Substitutions in a nanobody designed against a metal dependent phosphohydrolase

The starting design is a nanobody (VHH) that sits against a mostly helical surface of a metal dependent phosphohydrolase from Mycobacteriales, using its framework as well as its CDR loops. All structures and outcomes here are computed predictions, plausible but untested by experiment.

Target sequence: MTEQTMKIDPVRLAEAVAFAADKHSDQTRKRAEGDGRPRIPYISHLMAVSGMVIEDGGDTDEAIAGLLHDYIEDVDEDGADELEQRFGMRVRDIVIGCSGAKKEEIPDFRTRKQNYLDHLTATRDPATVRVSLADKVHNARSTVSDLEADGPSMWDRFNAGVEDQLWWYSSLSAAYTDHANDGRADEQRAAELRRLVDRMTEISRQ

Starting nanobody, numbered sequentially along the chain: QVQLQESGGGLVQAGGSLRLSCAASGSISEFLFVGWYRQAPGKQREFVAISSDYGIDYAGSVKGRFTISRDNAKNTVYLQMNSLEPEDTAVYYCNVLERSGRYWGQGTQVTVSA

Folding the sequences together gives this model.
Amino acid sequence: MTEQTMKIDPVRLAEAVAFAADKHSDQTRKRAEGDGRPRIPYISHLMAVSGMVIEDGGDTDEAIAGLLHDYIEDVDEDGADELEQRFGMRVRDIVIGCSGAKKEEIPDFRTRKQNYLDHLTATRDPATVRVSLADKVHNARSTVSDLEADGPSMWDRFNAGVEDQLWWYSSLSAAYTDHANDGRADEQRAAELRRLVDRMTEISRQ
Amino acid sequence: QVQLQESGGGLVQAGGSLRLSCAASGSISEFLFVGWYRQAPGKQREFVAISSDYGIDYAGSVKGRFTISRDNAKNTVYLQMNSLEPEDTAVYYCNVLERSGRYWGQGTQVTVSA
């Protein structure tokens, strides 16, 4: 029954929000330089990802993993044991599944992101796919918002530039479309990512 | 559904040249990106070259030695590899990216002897 699978444990979720907010307290969203707005506290991104995970039918463990999906990458590369102790093995495993190689380990952007895509394509855990898709959709929304405000000149503010970003998001969209076709990702959420990538591409041709 | 077939690999002495070809079943002018990647034994697959409407880019280790190009009439992507070094030894994969899919060839072996 959808009611039983959609129930969220409010105490566990509240604990995870507090933990994520504390551990990421010095972190902000990366934005194009000169957009005129203050930096956004990182908890905003984490809450948005967790919210999308819940909307897409994720359980409490998945919602918590959404809040913590950047913990190992951004806060503590050795933090897997702490995640397990506080939130359980399933949360730890989902967060590990969402984590990529550090820039220090693989400096070349395309090689590093291709390794991420190879891992994503091989993933069979729907929970990991749901969480990571929500993360990429939230990032794509921010990118489209900036492009709509600034036009194609927005790309001049990124070291990566238009080619890297369009390649990255188009590659992600293809991978999540395959997962959705195989029943491992929410079809509407994957379609949203496709529409966002189409919009990025459209604006970039202006 | 796009099918890709690489050819042109082989054994070559250091300093030599090879040209890889990738024939596509779909129109390459319709793809967002066309590119080449390689995988040496025991290593992760790494980026080599990419071509799109936004330009052409290369991995630092091959820049100046390798050239990606495409022939829309023959529906083929090429990788011209000059001044080959033993470190270029790998299986080379053609890759295309369209709006709804990514497609890989089966790969072609390049071996550069000292």

Binder residues F33 in CDR1, I50 in CDR2 and L97 in CDR3 gather around the target's W167, while the binder's Y54 lies against neighboring target residues. In the framework, Y37 and W104 meet the target's Q114, and F47 rests on the target's R110. Salt bridges join binder R45 to target D118 and binder R99 to target D198. Each variant is made from, and compared with, the current lead, which at first is this design.

What does F33->L do in CDR1? The variant ranks far lower. Phenylalanine lies against the target's E163, L166 and W167, whereas the leucine variant cannot be placed on the target with confidence. Leucine is still hydrophobic, so the broad, flat ring may be what this patch needs.

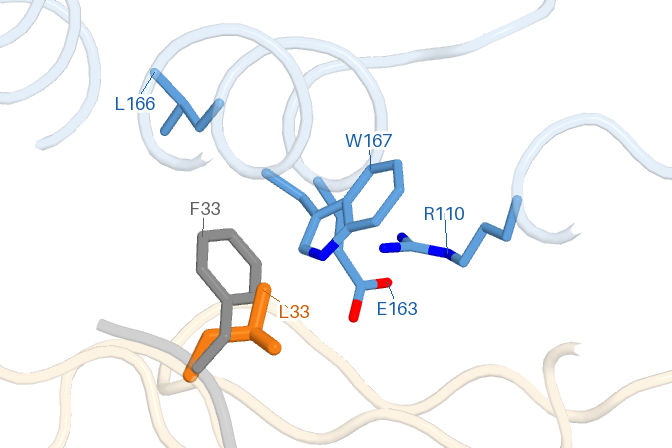
F33->L laid onto the earlier pose, with the old side chain gray, the new one orange, and target residues R110, E163, L166 and W167 blue. Dashes in these pictures mark polar contacts in a single prediction; the discussion ignores those that don't recur across predictions.

How does R102->W fare in CDR3? It is computed to be strongly unfavorable. Arginine hydrogen bonds to the target's Q114 and touches its S171 and A174. No reliable arrangement emerges with tryptophan, whose rigid bulk is probably a poor replacement for a flexible chain with a polar tip.

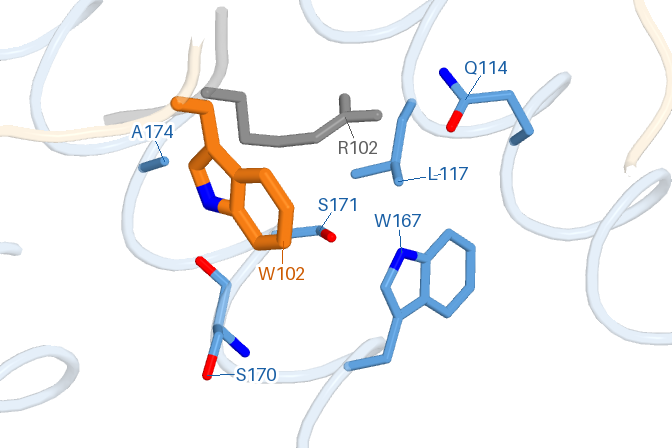
R102->W overlaid on the earlier pose, near target Q114, W167, S171 and A174.

What follows from D53->N in CDR2? This is predicted to destabilize the complex greatly. Aspartate only grazes the target's R205, and the variant's placement is uncertain. Removing the negative charge could weaken an attraction to that arginine, though so light a contact hardly explains the size of the effect.

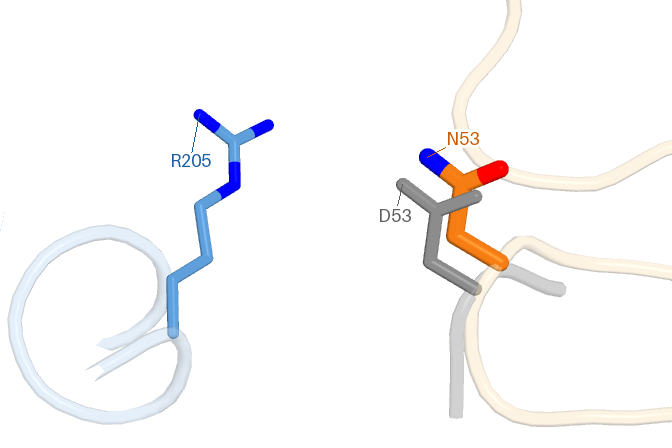
D53->N beside the target's R205.

Where does R102->L rank? It ranks lower than the current lead, with no dependable pose. Leucine could supply nonpolar contact with the target's A174, but its side chain cannot reproduce arginine's hydrogen bond to target Q114. This suggests that the polar interaction matters here.

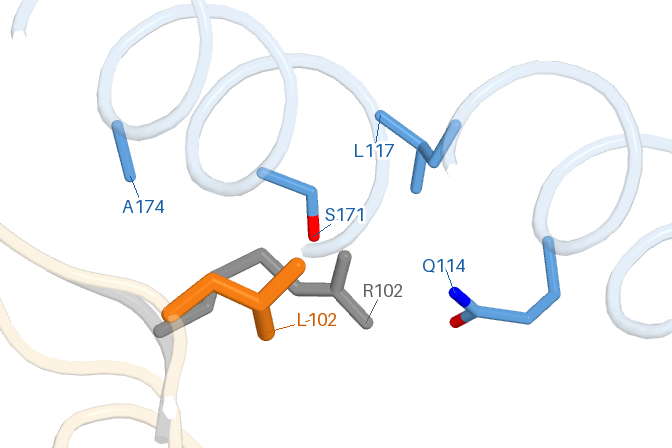
R102->L with target Q114, L117, S171 and A174.

What is the effect of Y54->E in CDR2? The computed effect is highly unfavorable. Tyrosine rests against the target's V162, E163 and L166. Glutamate's contacts are unresolved, but in the same spot it would bring a negative charge to nonpolar side chains and another acid, a likely mismatch.

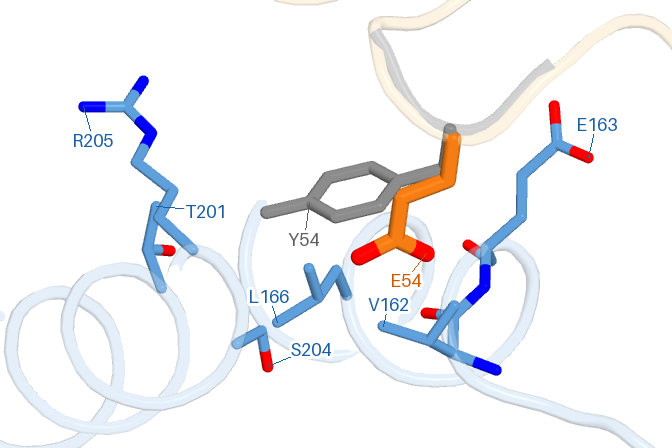
Y54->E superimposed on the earlier pose, near target V162, E163, L166 and R205.

How does the complex respond to I50->N in CDR2? A large destabilization is predicted. Isoleucine contacts the target's R110 and W167, and with asparagine the nanobody has no well-defined position. A small polar amide presumably covers the tryptophan ring less well than a branched hydrocarbon does.

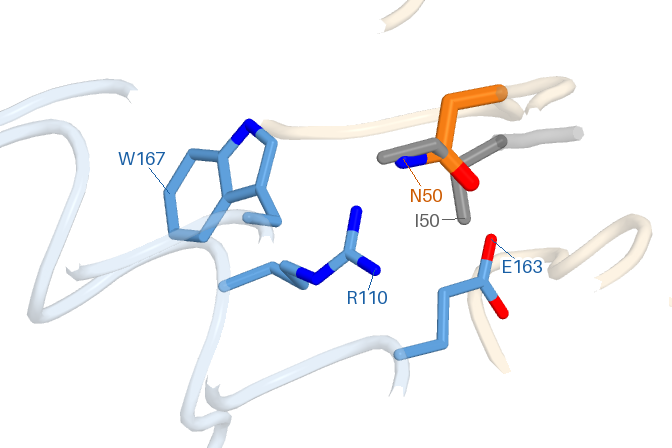
I50->N among target R110, E163 and W167.

Does S52->A, also in CDR2, change the ranking? Yes, the variant ranks much lower and cannot be positioned reliably. Serine makes only glancing contact with the target's E163, which does not account for the drop. Its hydroxyl might help to shape the loop.

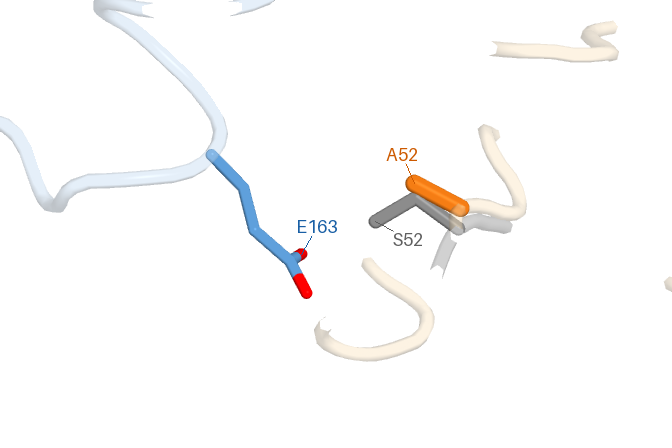
S52->A next to the target's E163.

What happens with Y54->H? The substitution is computed to be unfavorable, and the binding geometry becomes unclear. Histidine keeps a ring where tyrosine meets the target's V162, E163 and L166, but it is smaller and more polar. Aromatic character alone appears insufficient at this position.

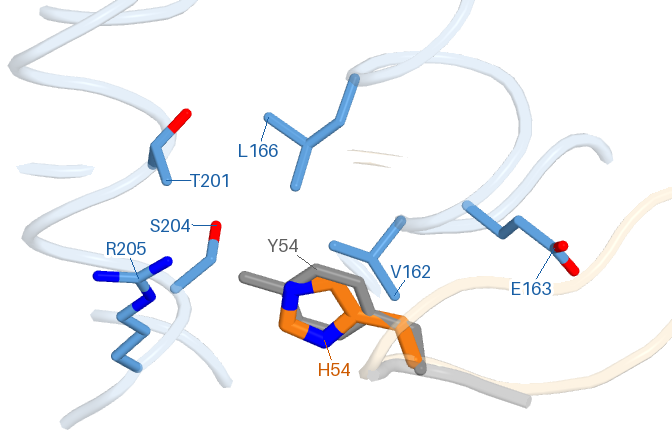
Y54->H laid onto the earlier pose, by target V162, E163 and L166.

What comes of D57->N in CDR2? It is predicted to destabilize the complex severely. Aspartate sits close to the target's D164, so a neutral amide might be expected to relieve repulsion, yet the variant yields no trustworthy pose. The contacts leave this result unexplained.

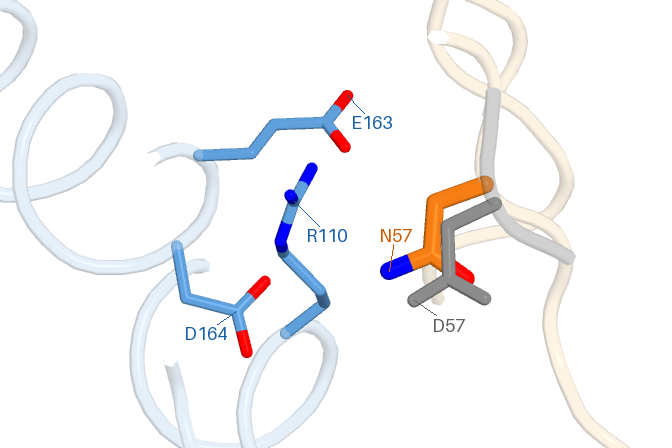
D57->N with target R110, E163 and D164.

How does Y54->R compare with the current lead? It ranks far lower. Arginine could in principle pair with the target's E163, but no credible placement supports that idea. Tyrosine also covers the target's V162 and L166, and a charged group probably suits that nonpolar surface poorly.

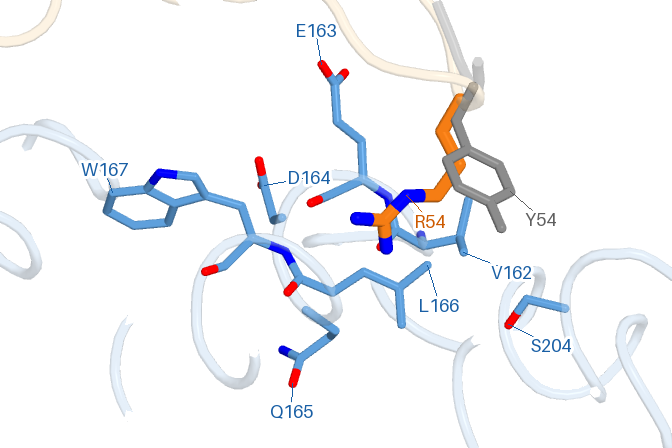
Y54->R overlaid on the earlier pose, near target V162, E163, D164 and L166.

What does E98->L do in CDR3? It is computed to be very unfavorable. Glutamate has no persistent contact with the target, and the variant's position is undetermined, so the interface offers no direct explanation. An indirect effect on the shape of CDR3 is possible.

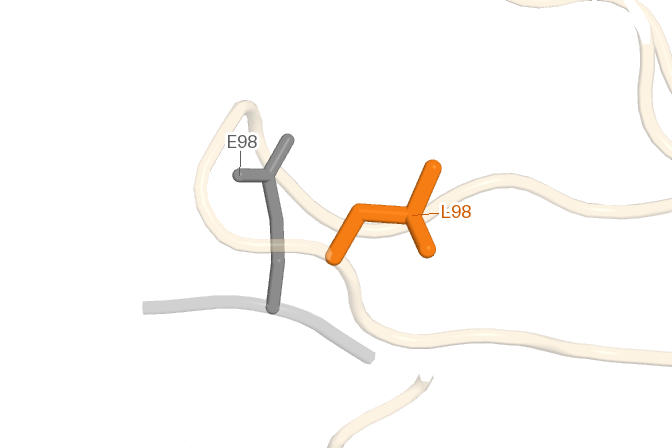
E98->L on the earlier pose, with no target residue near enough to draw.

Where does Y54->D stand? This variant ranks far below the current lead and lacks a convincing pose. Aspartate is short and charged, so it would likely give up tyrosine's coverage of target V162 and L166 while placing an acid near target E163.

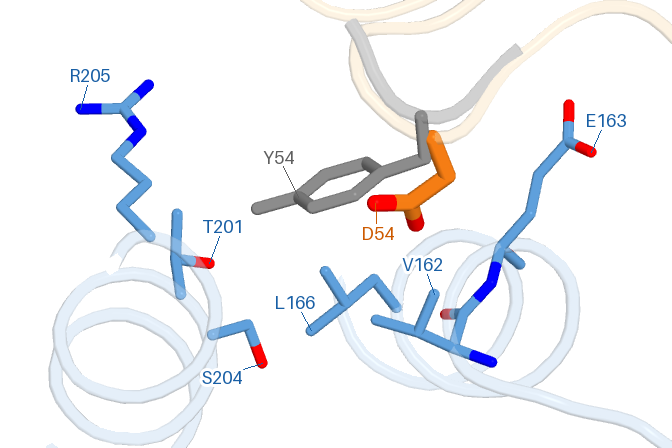
Y54->D superimposed on the earlier pose, by target V162, E163, L166 and R205.

What is the result of D57->E? The prediction is a much less stable complex, with no settled geometry. Glutamate keeps the negative charge that lies near the target's D164 and extends its reach. Since asparagine also fares badly, both the length and the charge of aspartate may matter, for reasons the contacts do not reveal.

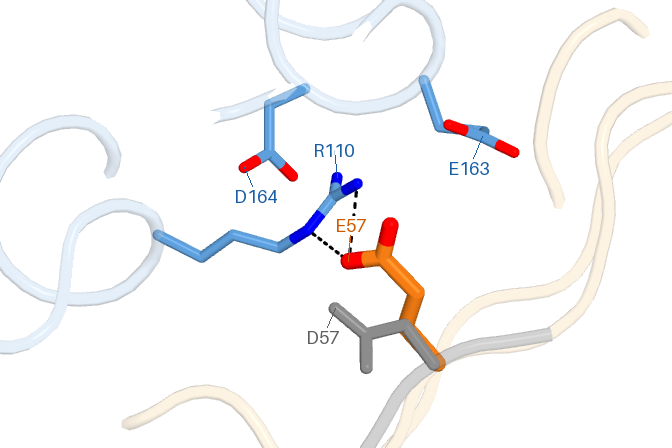
D57->E near target R110, E163 and D164.

How does F33->S turn out? It ranks lower, and its contacts cannot be assigned with confidence. Serine is probably too small and polar to replace the ring against the target's E163, L166 and W167. The penalty is milder than leucine's, however, so it does not simply track lost size or hydrophobicity.

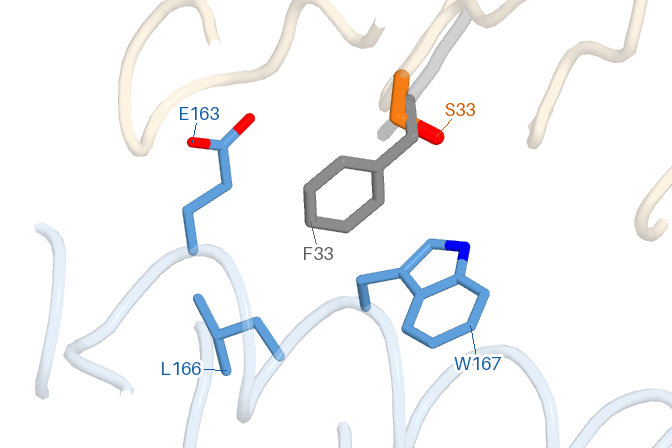
F33->S laid onto the earlier pose, with target E163, L166 and W167.

What does R102->Q do? It is predicted to stabilize the complex, and the variant becomes the current lead. Glutamine retains the hydrogen bond to the target's Q114 while giving up arginine's contact with target S171 and A174. Elsewhere, hydrogen bonds appear from binder Y37 to target Q114 and from binder Y54 to target R205. The binder's F33, Q44 and Y54 lose touch with the target's E163, N115 and V162, respectively. Set beside tryptophan and leucine, this suggests that position 102 needs a flexible hydrogen bonding partner and can do without a positive charge.

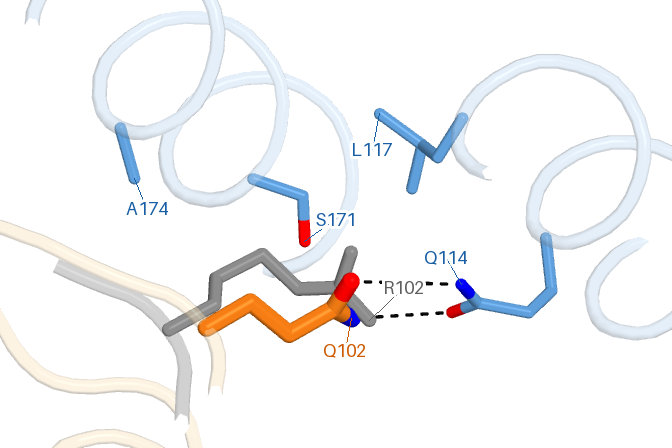
R102->Q with target Q114, L117, S171 and A174.

With Q102 carried forward, how does Y54->L fare? It is computed to be favorable, making R102->Q + Y54->L the current lead. Leucine keeps tyrosine's contact with the target's E163 and L166 but neither touches nor hydrogen bonds to target R205. The binder's Q44 also comes to rest on the target's I106. Given the results with histidine and the charged residues, nonpolar packing seems to be the main job of position 54, although those variants still carried R102.

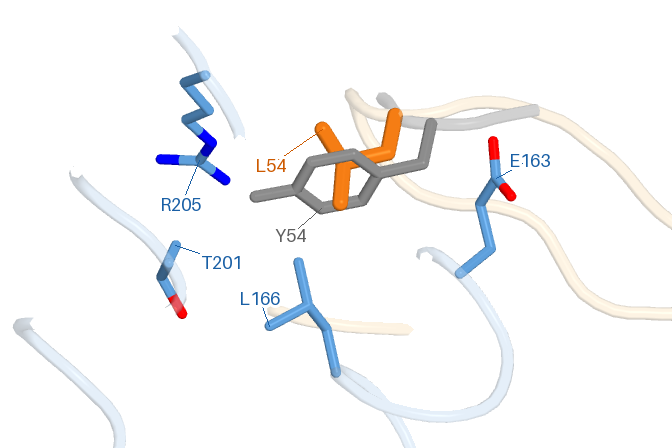
Y54->L among target E163, L166, T201 and R205.

What follows from R99->V in CDR3? The variant ranks about the same, and the current lead keeps arginine. The salt bridge to the target's D198 gives way to packing against its V197 and D198, a backbone hydrogen bond with its S173, and a hydrogen bond between the two backbones at its A174. These gains may roughly offset the lost charge pair.

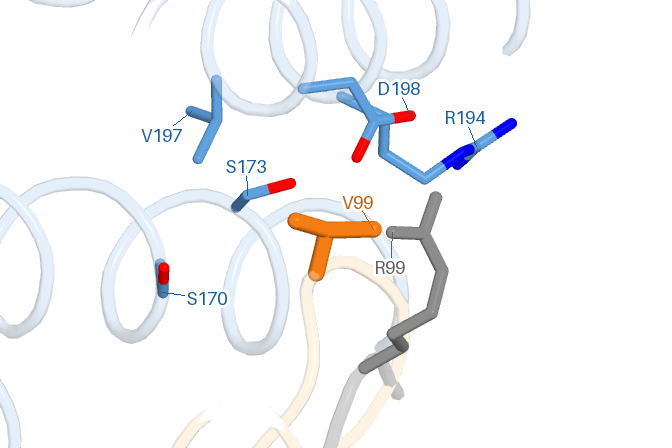
R99->V near target S173, V197 and D198.

What is the effect of F33->M? It is predicted to destabilize the complex and is not kept. In the current lead, phenylalanine spans the target's L166 and W167, while methionine contacts only W167. A new hydrogen bond from binder Q44 to target N115 apparently does not compensate. As with leucine and serine, the result points to a preference for the aromatic ring.

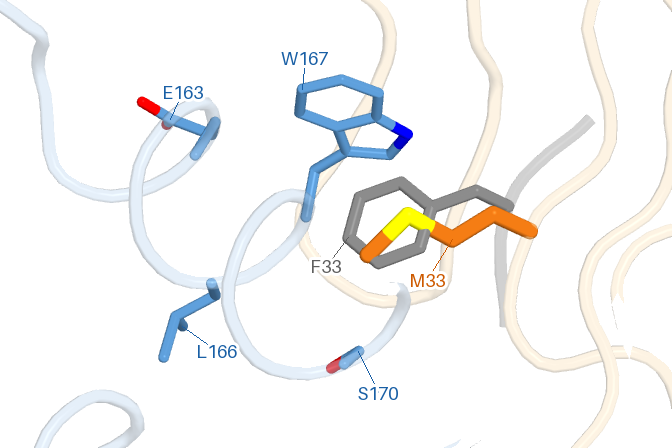
F33->M with target E163, L166, W167 and S170.

The best design overall carries R102->Q + Y54->L. It ranks far higher than the starting design, and its interface is predicted with moderate confidence.

Final sequence: QVQLQESGGGLVQAGGSLRLSCAASGSISEFLFVGWYRQAPGKQREFVAISSDLGIDYAGSVKGRFTISRDNAKNTVYLQMNSLEPEDTAVYYCNVLERSGQYWGQGTQVTVSA

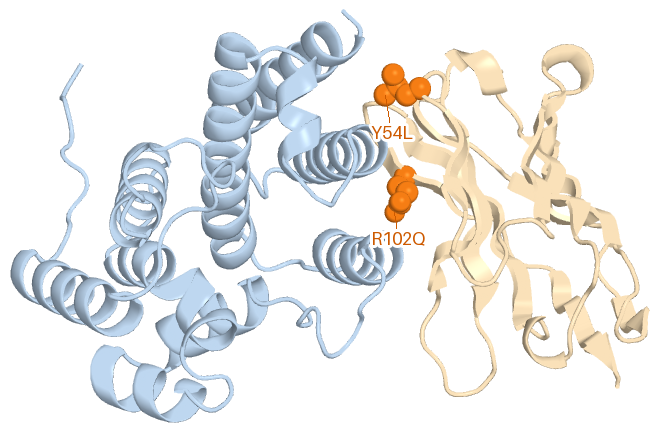
The whole final complex, with the target pale blue, the binder pale orange, and the side chains from R102->Q + Y54->L as orange spheres.

Against this target, the predictions favor a binder that covers L166 and W167 with nonpolar side chains: an aromatic ring at binder position 33, isoleucine at 50 and leucine at 54. At the target's Q114 they favor hydrogen bonds from the binder's Q102 and Y37, with its W104 packed alongside. Binder F47 against target R110 and T111, and binder L97 against target S170 and S171, also carry the modelled interface, though these, like Y37 and W104, are never varied. Binder position 99 is more tolerant, accepting either arginine's salt bridge or valine's packing and backbone contacts.

The predictions also favor keeping the binder's S52, D57 and E98, whose contacts give little sign of their importance, and its D53, which forms a salt bridge with target R205 in the final design. They disfavor charge or histidine at binder position 54, a polar amide at 50, bulky hydrophobic residues at 102, and loss of the ring at 33.